Editing a nanobody against an XRE family regulator

The target was a putative transcriptional regulator of the XRE family, from Pseudomonadota.

Target sequence: MGSIVCEAFGRNLRAIRKSKGFSQERLAHDAGIDRSYVGKIERGEVNITLEKIYVFAELLECSPKDLMPDLNQH

Starting nanobody, numbered sequentially rather than by an antibody scheme: QVQLQESGGGLVQAGGSLRLSCAASGSTFRIFIMGWYRQAPGKQRELVAHSIGRYLTIYADSVKGRFTISRDNAKNTVYLQMNSLKPEDTAVYYCNAKRLGGSGTTLEYWGQGTQVTVSS

Predicted complex (target, then binder):
Amino acid sequence: MGSIVCEAFGRNLRAIRKSKGFSQERLAHDAGIDRSYVGKIERGEVNITLEKIYVFAELLECSPKDLMPDLNQH
Amino acid sequence: QVQLQESGGGLVQAGGSLRLSCAASGSTFRIFIMGWYRQAPGKQRELVAHSIGRYLTIYADSVKGRFTISRDNAKNTVYLQMNSLKPEDTAVYYCNAKRLGGSGTTLEYWGQGTQVTVSS
């Protein structure tokens, strides 16, 4: 049920999380959220706020721009 | 649950400096979203400075260049360095923090406030 933008964001989050060695459980714990909520985000099932994007970027030690969908691809 | 403890307020002459501190206790998680607001008598509470980790810092126009927000992430502590103080900066300064809830909700916390009085 997520939009194309939410699905693209979710794929980026999953890819970066995995590349940094984070399980969904670890990311959820460090962010103070449920593992199931991380799963929904990564599947594109929720449209998260900009503030949460900044929190994830801080946790994963990446630029918020790395999490945003590529403007040149649809 | 999360409690915010402010310190560093007081009376200072115009042109002086103060450093406010706010420590968040009672959280098992790092708090990424912290900031400062102020309220002068008879006025609405207004944003002074706000921070989300290292990537987002926002200042009110009236304090830009004079105030600096900073953080100690290991201690869940936020600071406000206030330089070149003016009588117009007189207000109660409140610490604000936001924590993510389990299902993605946002939980907001406020300190009790610390008085800053700038005399001419």
């Amino acid at each position: 049920m997520g939009s194309i933008v939410c699905e693209a964001f979710g794929r980026n989050l999953r890819a970066i999380r995995k590349s940094k060695g984070f399980s969904q459980e670890r990311l959820a714990h460090d962010a103070g959220i449920d593992r199931s909520y991380v799963g929904k985000i990564e599947r594109g099932e929720v449209n998260i706020t900009l503030e949460k994007i900044y929190v994830f970027a801080e946790l994963l030690e990446c630029s918020p721009k790395d999490l945003m969908p590529d403007l040149n691809q649809h | 649950q999360v409690q915010l403890q402010e310190s560093g307020g007081g009376l200072v002459q115009a042109g002086g400096s103060l450093r406010l501190s706010c420590a968040a206790s009672g959280s098992t998680f790092r708090i990424f979203i912290m900031g400062w607001y102020r309220q002068a008598p008879g006025k609405q509470r207004e944003l002074v400075a706000h921070s989300i980790g290292r990537y987002l810092t926002i200042y009110a126009d009236s304090v830009k260049g004079r105030f600096t927000i900073s953080r100690d992430n290991a201690k869940n502590t936020v600071y406000l360095q206030m330089n070149s103080l003016k009588p117009e900066d007189t207000a109660v300064y409140y610490c604000n923090a936001k924590r993510l809830g389990g299902s993605g909700t946002t939980l907001e916390y406020w300190g009790q406030g610390t008085q800053v009085t700038v005399s001419s």

All structures and outcomes described here were predicted by a model, and none was measured in an experiment.

Round 1 made L100T and S103Y in the binder's CDR3. The model's best guess was that the pair greatly weakened binding relative to the starting design, which remained the reference. Leu100 had rested against target Ile33 and Lys52, while Ser103 only grazed target Asp34 and Tyr37. The variant could not be placed reliably on the target, and neither edit could be blamed alone.

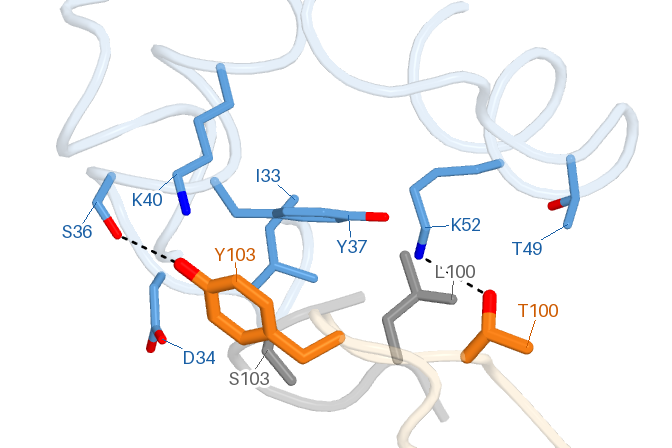
L100T and S103Y near target Ile33, Asp34, Tyr37 and Lys52, with old side chains gray, new ones orange and target residues blue. Here and below, any dashes link polar atoms that lie close in one sampled model; the text goes by what most predictions agree on, which may be fewer bonds.

Round 2 tried I33L in CDR1. With this edit, binding was predicted to be about the same, and the reference stood. The binder's Ile33 had contacted target Glu51 and Val55. Leucine only brushed Glu51, but binder Phe32 picked up that residue, perhaps making up the difference.

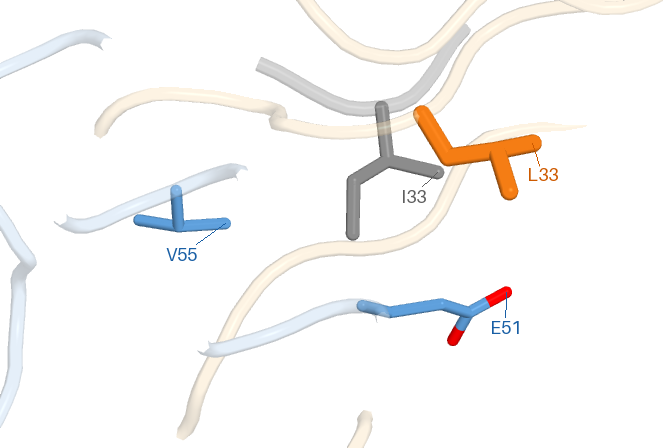
I33L with target Glu51 and Val55.

Round 3 tested F32L, also in CDR1. The variant was predicted to engage the target less strongly than the reference, and was dropped. Phe32 had lain across Val55, Glu58 and Leu59 on a target helix, whereas leucine made no lasting contact. The smaller side chain apparently could not reach this largely nonpolar patch.

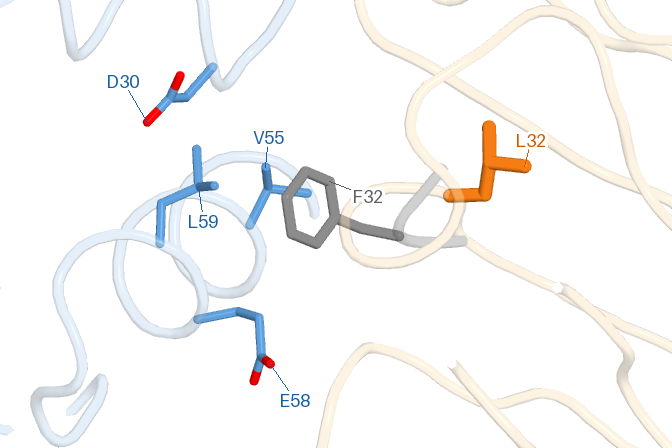
F32L with target Asp30, Val55, Glu58 and Leu59.

Round 4 introduced F29V in CDR1. The model suggested that it enhanced recognition of the target, and the variant became the reference. Both phenylalanine and valine sat against Gly32 in a target loop, so the contacts did not explain the gain. A compact side chain may simply have fitted more easily beside the target's backbone.

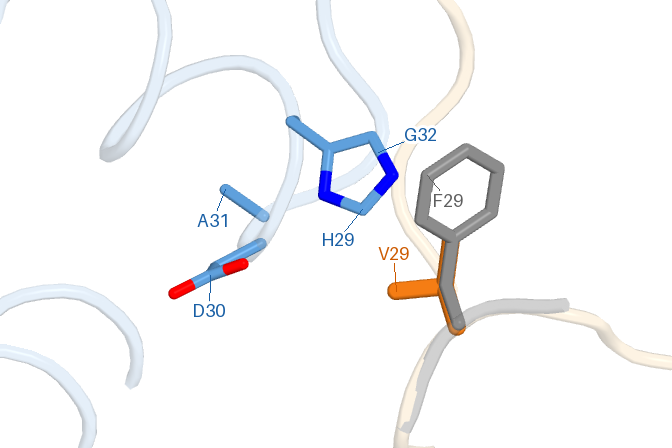
F29V with target His29, Asp30, Ala31 and Gly32.

Round 5 made I52Q in CDR2. Predicted binding went down sharply, and the edit was discarded. Ile52 had nestled against target Glu51 and Tyr54, but with glutamine the model found no dependable binding arrangement. A polar amide was probably a poor substitute for a branched hydrocarbon beside the tyrosine ring.

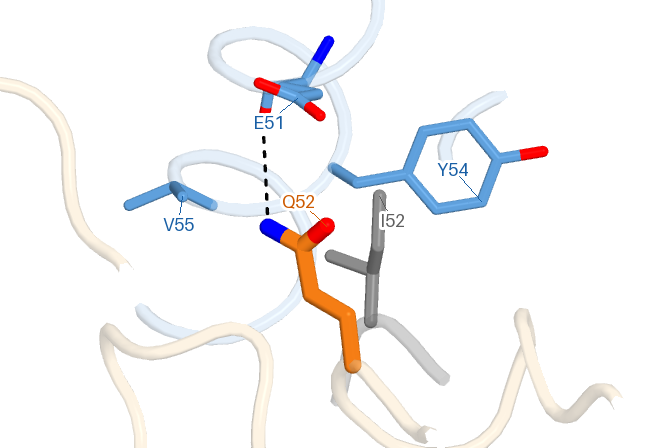
I52Q with target Glu51, Tyr54 and Val55.

Round 6 combined F32Y in CDR1 with L100N in CDR3. The predicted effect was weaker binding, so neither was kept. Both positions retained their earlier contacts and added hydrogen bonds to the target backbone, Tyr32 at Asp30 and Asn100 at Ala31. Binder Thr106 also bonded to target Lys52. Polar groups must shed water to enter an interface, and these bonds may not have repaid that cost.

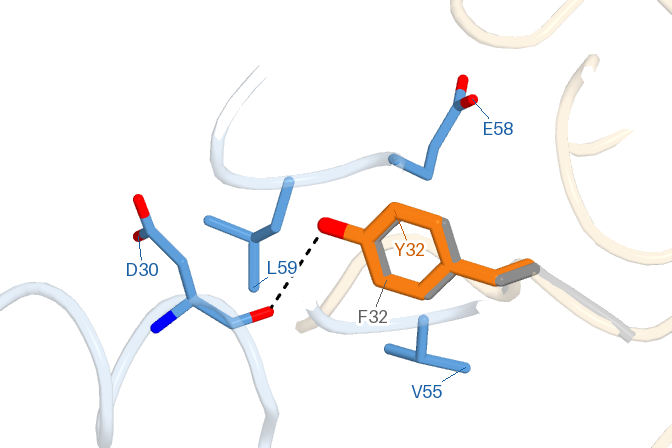
F32Y with target Asp30, Val55, Glu58 and Leu59.

Round 7 paired R54N in CDR2 with S103L in CDR3. With both made, binding was expected to be severely compromised, and the reference stayed. Arg54 had held target Glu58 through a salt bridge and a backbone hydrogen bond, while Ser103 lay lightly against target Asp34 and Tyr37. No trustworthy complex emerged to show which edit was responsible.

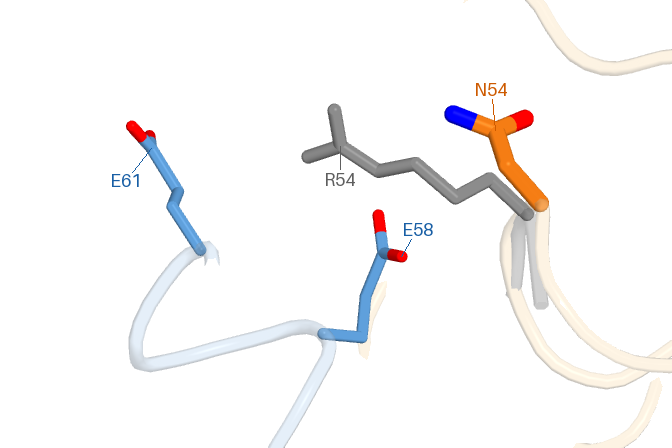
R54N with target Glu58 and Glu61.

Round 8 tested R54Q and L56Y in CDR2. In the prediction, this variant engaged the target less strongly than the reference, and it was set aside. Gln54 kept the backbone hydrogen bond to target Glu58 but lost the salt bridge. Tyr56 preserved leucine's contact with target Tyr54, reached Glu58 and Pro64, and bonded to the backbone of Cys62. Meanwhile, binder Tyr55 lost target Tyr54 and Ala57, and binder Phe32 lost Glu58. The new ring may have gained ground at its neighbors' expense, though the edits were not separated.

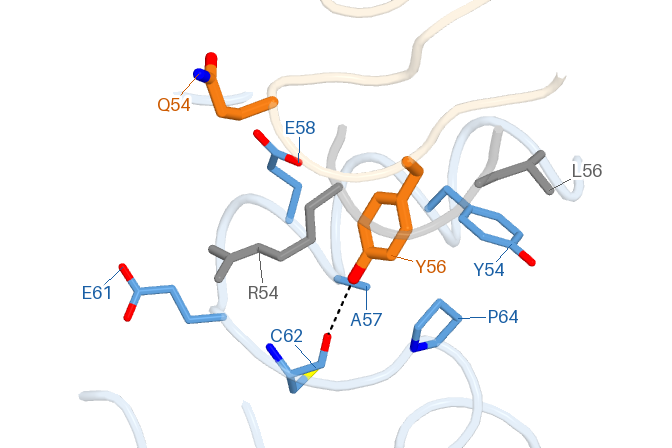
R54Q and L56Y with target Tyr54, Ala57, Glu58, Cys62 and Pro64.

Round 9 tried G102N in CDR3. According to the model, it hindered recognition, and glycine was retained. Asparagine preserved the backbone-to-backbone hydrogen bond with target Asp34 and also leaned against that residue, while binder Arg99 bonded to the backbone of target Gly32. These additions did not explain the loss. The loop may have needed a backbone shape that glycine adopts more easily.

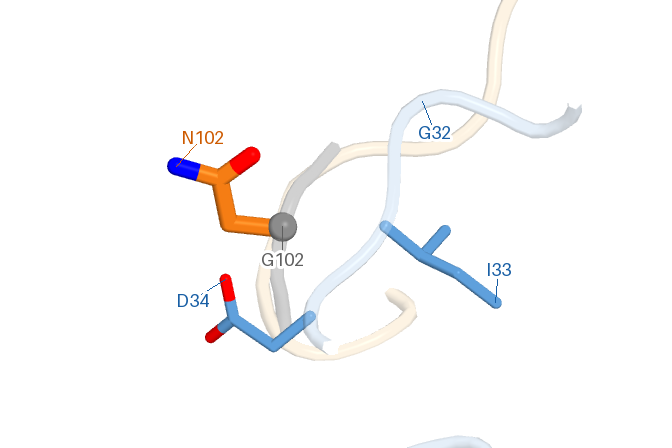
G102N with target Gly32, Ile33 and Asp34.

Round 10 introduced L100F in CDR3. Computed binding went up, and this design, still carrying F29V, became the reference. Phenylalanine kept leucine's contacts with target Ile33 and Lys52 and extended to Val55. The broader ring probably covered more nonpolar surface, which here could include the hydrocarbon stem of the lysine.

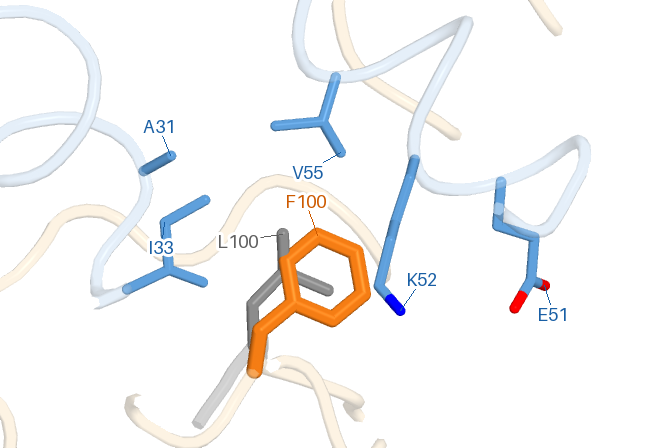
L100F with target Ile33, Lys52 and Val55.

Round 11 made T57I in CDR2. It was expected to leave binding essentially unchanged, and it was not adopted. Neither threonine nor isoleucine touched the target consistently, so the added hydrophobic surface seemingly had no partner.

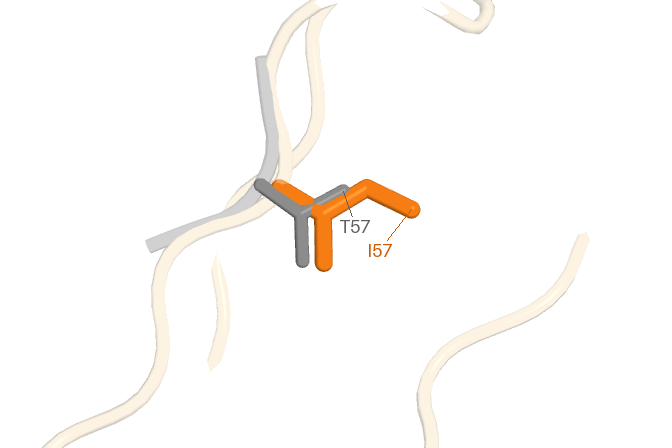
T57I, with no target residue close enough to be drawn.

Round 12 tested Y55F in CDR2. Modelled binding was little affected, and tyrosine stayed. Both rings lay against target Tyr54, Ala57, Glu58, Cys62 and Pro64. Removing the hydroxyl cost only the hydrogen bond to the Cys62 backbone, which suggested that this bond contributed little.

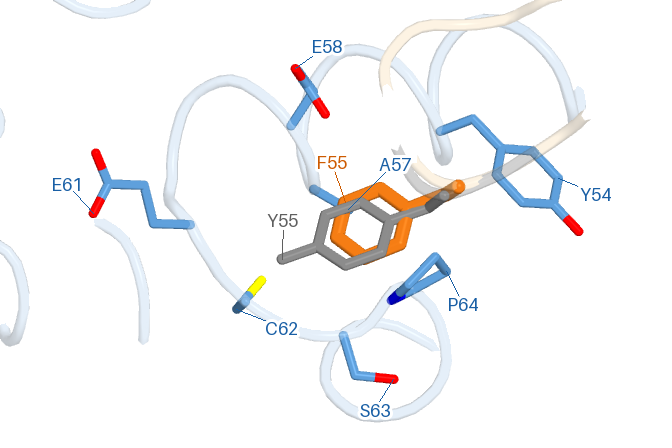
Y55F with target Tyr54, Ala57, Glu58, Cys62 and Pro64.

Round 13 tried V29F, restoring the original CDR1 residue. The modelled variant engaged the target less strongly than the reference, so valine remained. Phenylalanine touched target His29 as well as the Gly32 that valine contacted. Despite that extra contact, the result agreed with round 4 in favoring the smaller residue.

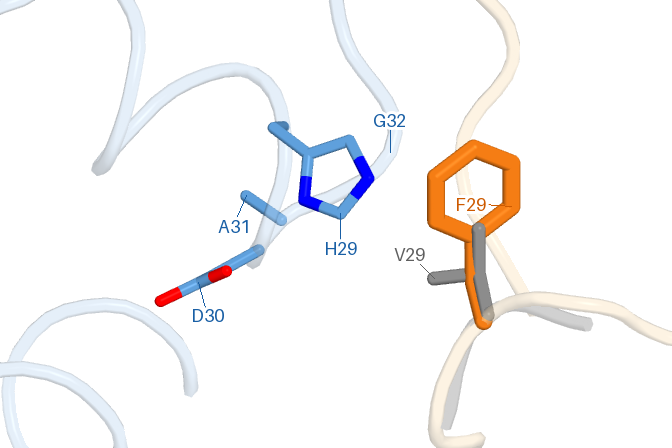
V29F with target His29 and Gly32.

Round 14 combined Y55K in CDR2 with G101S in CDR3. The model indicated that the pair enhanced recognition, and both edits joined the reference. Lys55 kept tyrosine's contacts with target Tyr54, Ala57 and Glu58 and its hydrogen bond to the Cys62 backbone, but no longer lay against Cys62 or Pro64. Ser101, like glycine, only skimmed target Gly32 and Ile33. A positive charge near target Glu58 and Glu61 may have helped, or serine may have steadied the loop, but neither edit was tested alone.

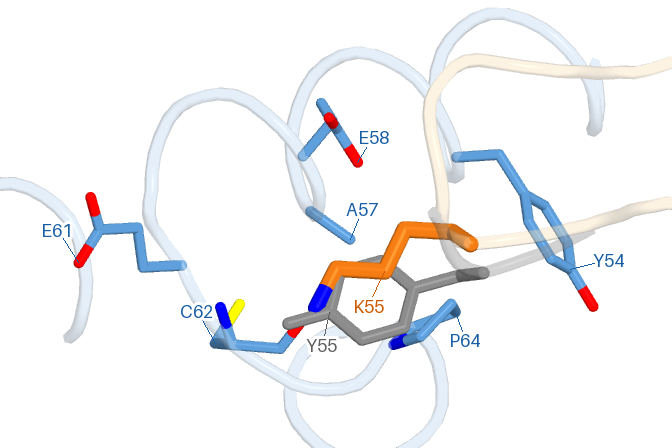
Y55K with target Tyr54, Ala57, Glu58, Glu61, Cys62 and Pro64.

Round 15 made R54N by itself in CDR2. Predicted binding stayed about level, and arginine was kept. In this reference, Arg54 no longer formed a salt bridge, and asparagine reproduced its backbone hydrogen bond to target Glu58. This cast suspicion on S103L in round 7, although the binder had changed in between.

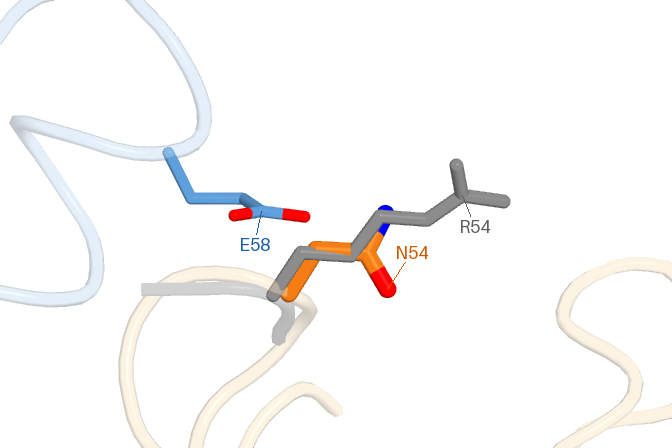
R54N with target Glu58.

Round 16 tried I52N in CDR2. The prediction was that it weakened binding drastically, and it was rejected. Ile52 had been touching target Glu51, Tyr54 and Val55, while the asparagine variant could not be positioned with any certainty. With both a longer and a shorter amide faring badly, the site appeared to need a nonpolar side chain.

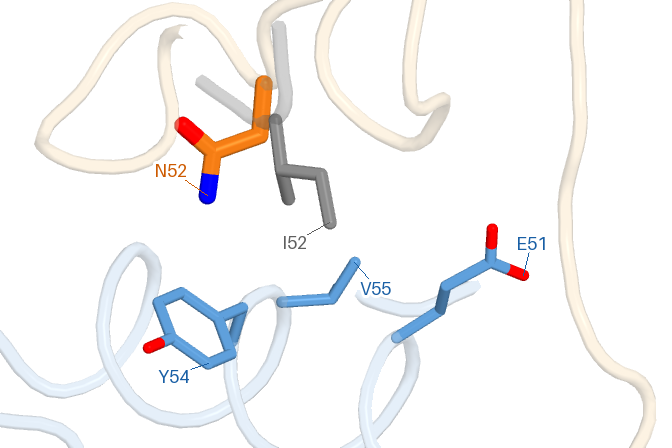
I52N, overlaid on the reference pose, with target Glu51, Tyr54 and Val55.

Round 17 paired F32W in CDR1 with F100L in CDR3. With these edits, computed binding was heavily impaired, and both phenylalanines stayed. Trp32 retained target Val55, Glu58 and Leu59 and bonded to the Asp30 backbone, while Leu100 gave up Val55. Elsewhere, binder Arg30 lost its salt bridge to Glu58, and binder Lys55 lost target Tyr54 and Ala57. Undoing the gain of round 10 likely explained part of the drop, and the bulky tryptophan may have shifted the surrounding loops.

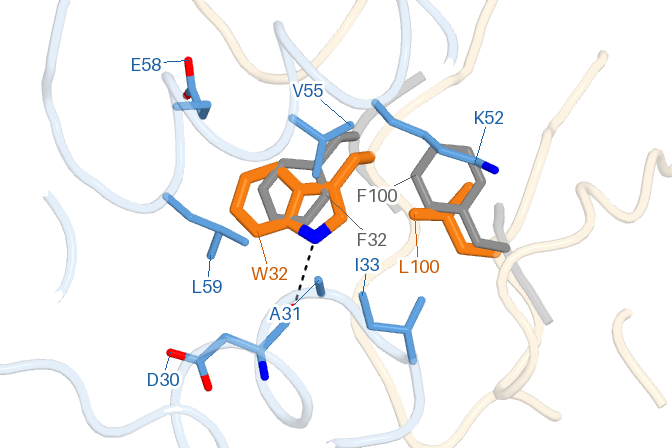
F32W and F100L with target Asp30, Ile33, Lys52, Val55, Glu58 and Leu59.

Round 18 tested I33W in CDR1 with G104L in CDR3. The variant was expected to engage the target less strongly than the reference, and was not carried forward. Trp33 kept isoleucine's contacts with target Glu51 and Val55, reached Lys52 and hydrogen-bonded to Glu51. Leu104 kept glycine's backbone bond to Lys52 and added target Ile33, Tyr37, Ile41 and Val46. Binder Phe32, Gly102 and Ser103 also gained contacts, but Phe32 lost target Glu58 and Lys55 lost target Tyr54. The added bulk may have strained the fit, though the contacts alone did not account for the decline.

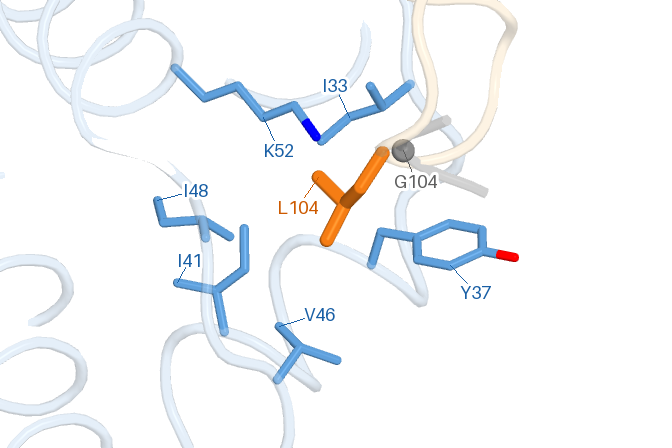
G104L with target Ile33, Tyr37, Ile41, Val46 and Lys52.

Round 19 made K55R in CDR2. The model suggested that it had little effect on recognition, and lysine stayed. Arginine kept the bond to the target's Cys62 backbone and added one to the Ala57 backbone, plus a salt bridge with Glu58. It gave up lysine's close fit along Tyr54, Ala57 and Glu58, and the trade apparently came out even.

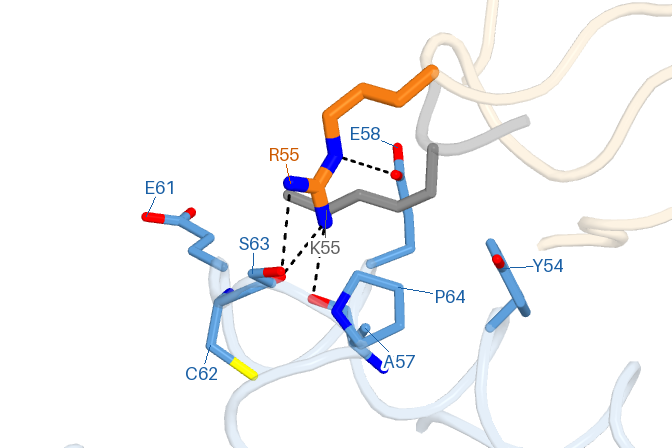
K55R with target Tyr54, Ala57, Glu58 and Cys62.

The best design overall was the reference from round 14, carrying F29V, Y55K, L100F and G101S. It was predicted to bind far better than the starting nanobody, with a confidently modelled interface.

Final sequence: QVQLQESGGGLVQAGGSLRLSCAASGSTVRIFIMGWYRQAPGKQRELVAHSIGRKLTIYADSVKGRFTISRDNAKNTVYLQMNSLKPEDTAVYYCNAKRFSGSGTTLEYWGQGTQVTVSS

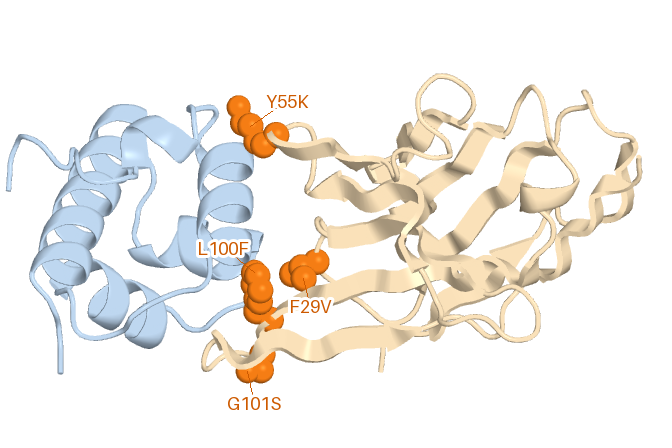
The final complex, with the target pale blue, the binder pale orange and side chains that differ from the start as orange spheres.

Against this target, the predictions favored nonpolar side chains gathered around the helix running through Glu51, Tyr54, Val55 and Leu59. Binder Phe32, Ile52 and Phe100 carried this contact, supported by Ile33 and Leu56. Position 32 did best with phenylalanine, position 52 with isoleucine, and position 100 with a ring that reached from target Ile33 to Val55. Beside target Gly32, binder position 29 preferred valine to phenylalanine.

Around that core, the favored design matched target Glu58 with binder Arg30 and target Glu51 with binder Lys98, although neither salt bridge was tested by editing those residues. Position 55 accepted lysine or arginine, with the gain arising when lysine arrived alongside Ser101. Position 54 contributed through its backbone and tolerated asparagine in the later reference. Binder Gly102 and Gly104 offered backbone hydrogen bonds to target Asp34 and Lys52.

The predictions argued against amides at binder position 52, leucine at 32 and asparagine at 102. They also disfavored the paired edits that put small polar residues at 100 or extra bulk at 32, 33, 56, 103 or 104, though individual blame remained uncertain. Added contacts and hydrogen bonds often accompanied weaker predicted binding, so they were a poor guide on their own.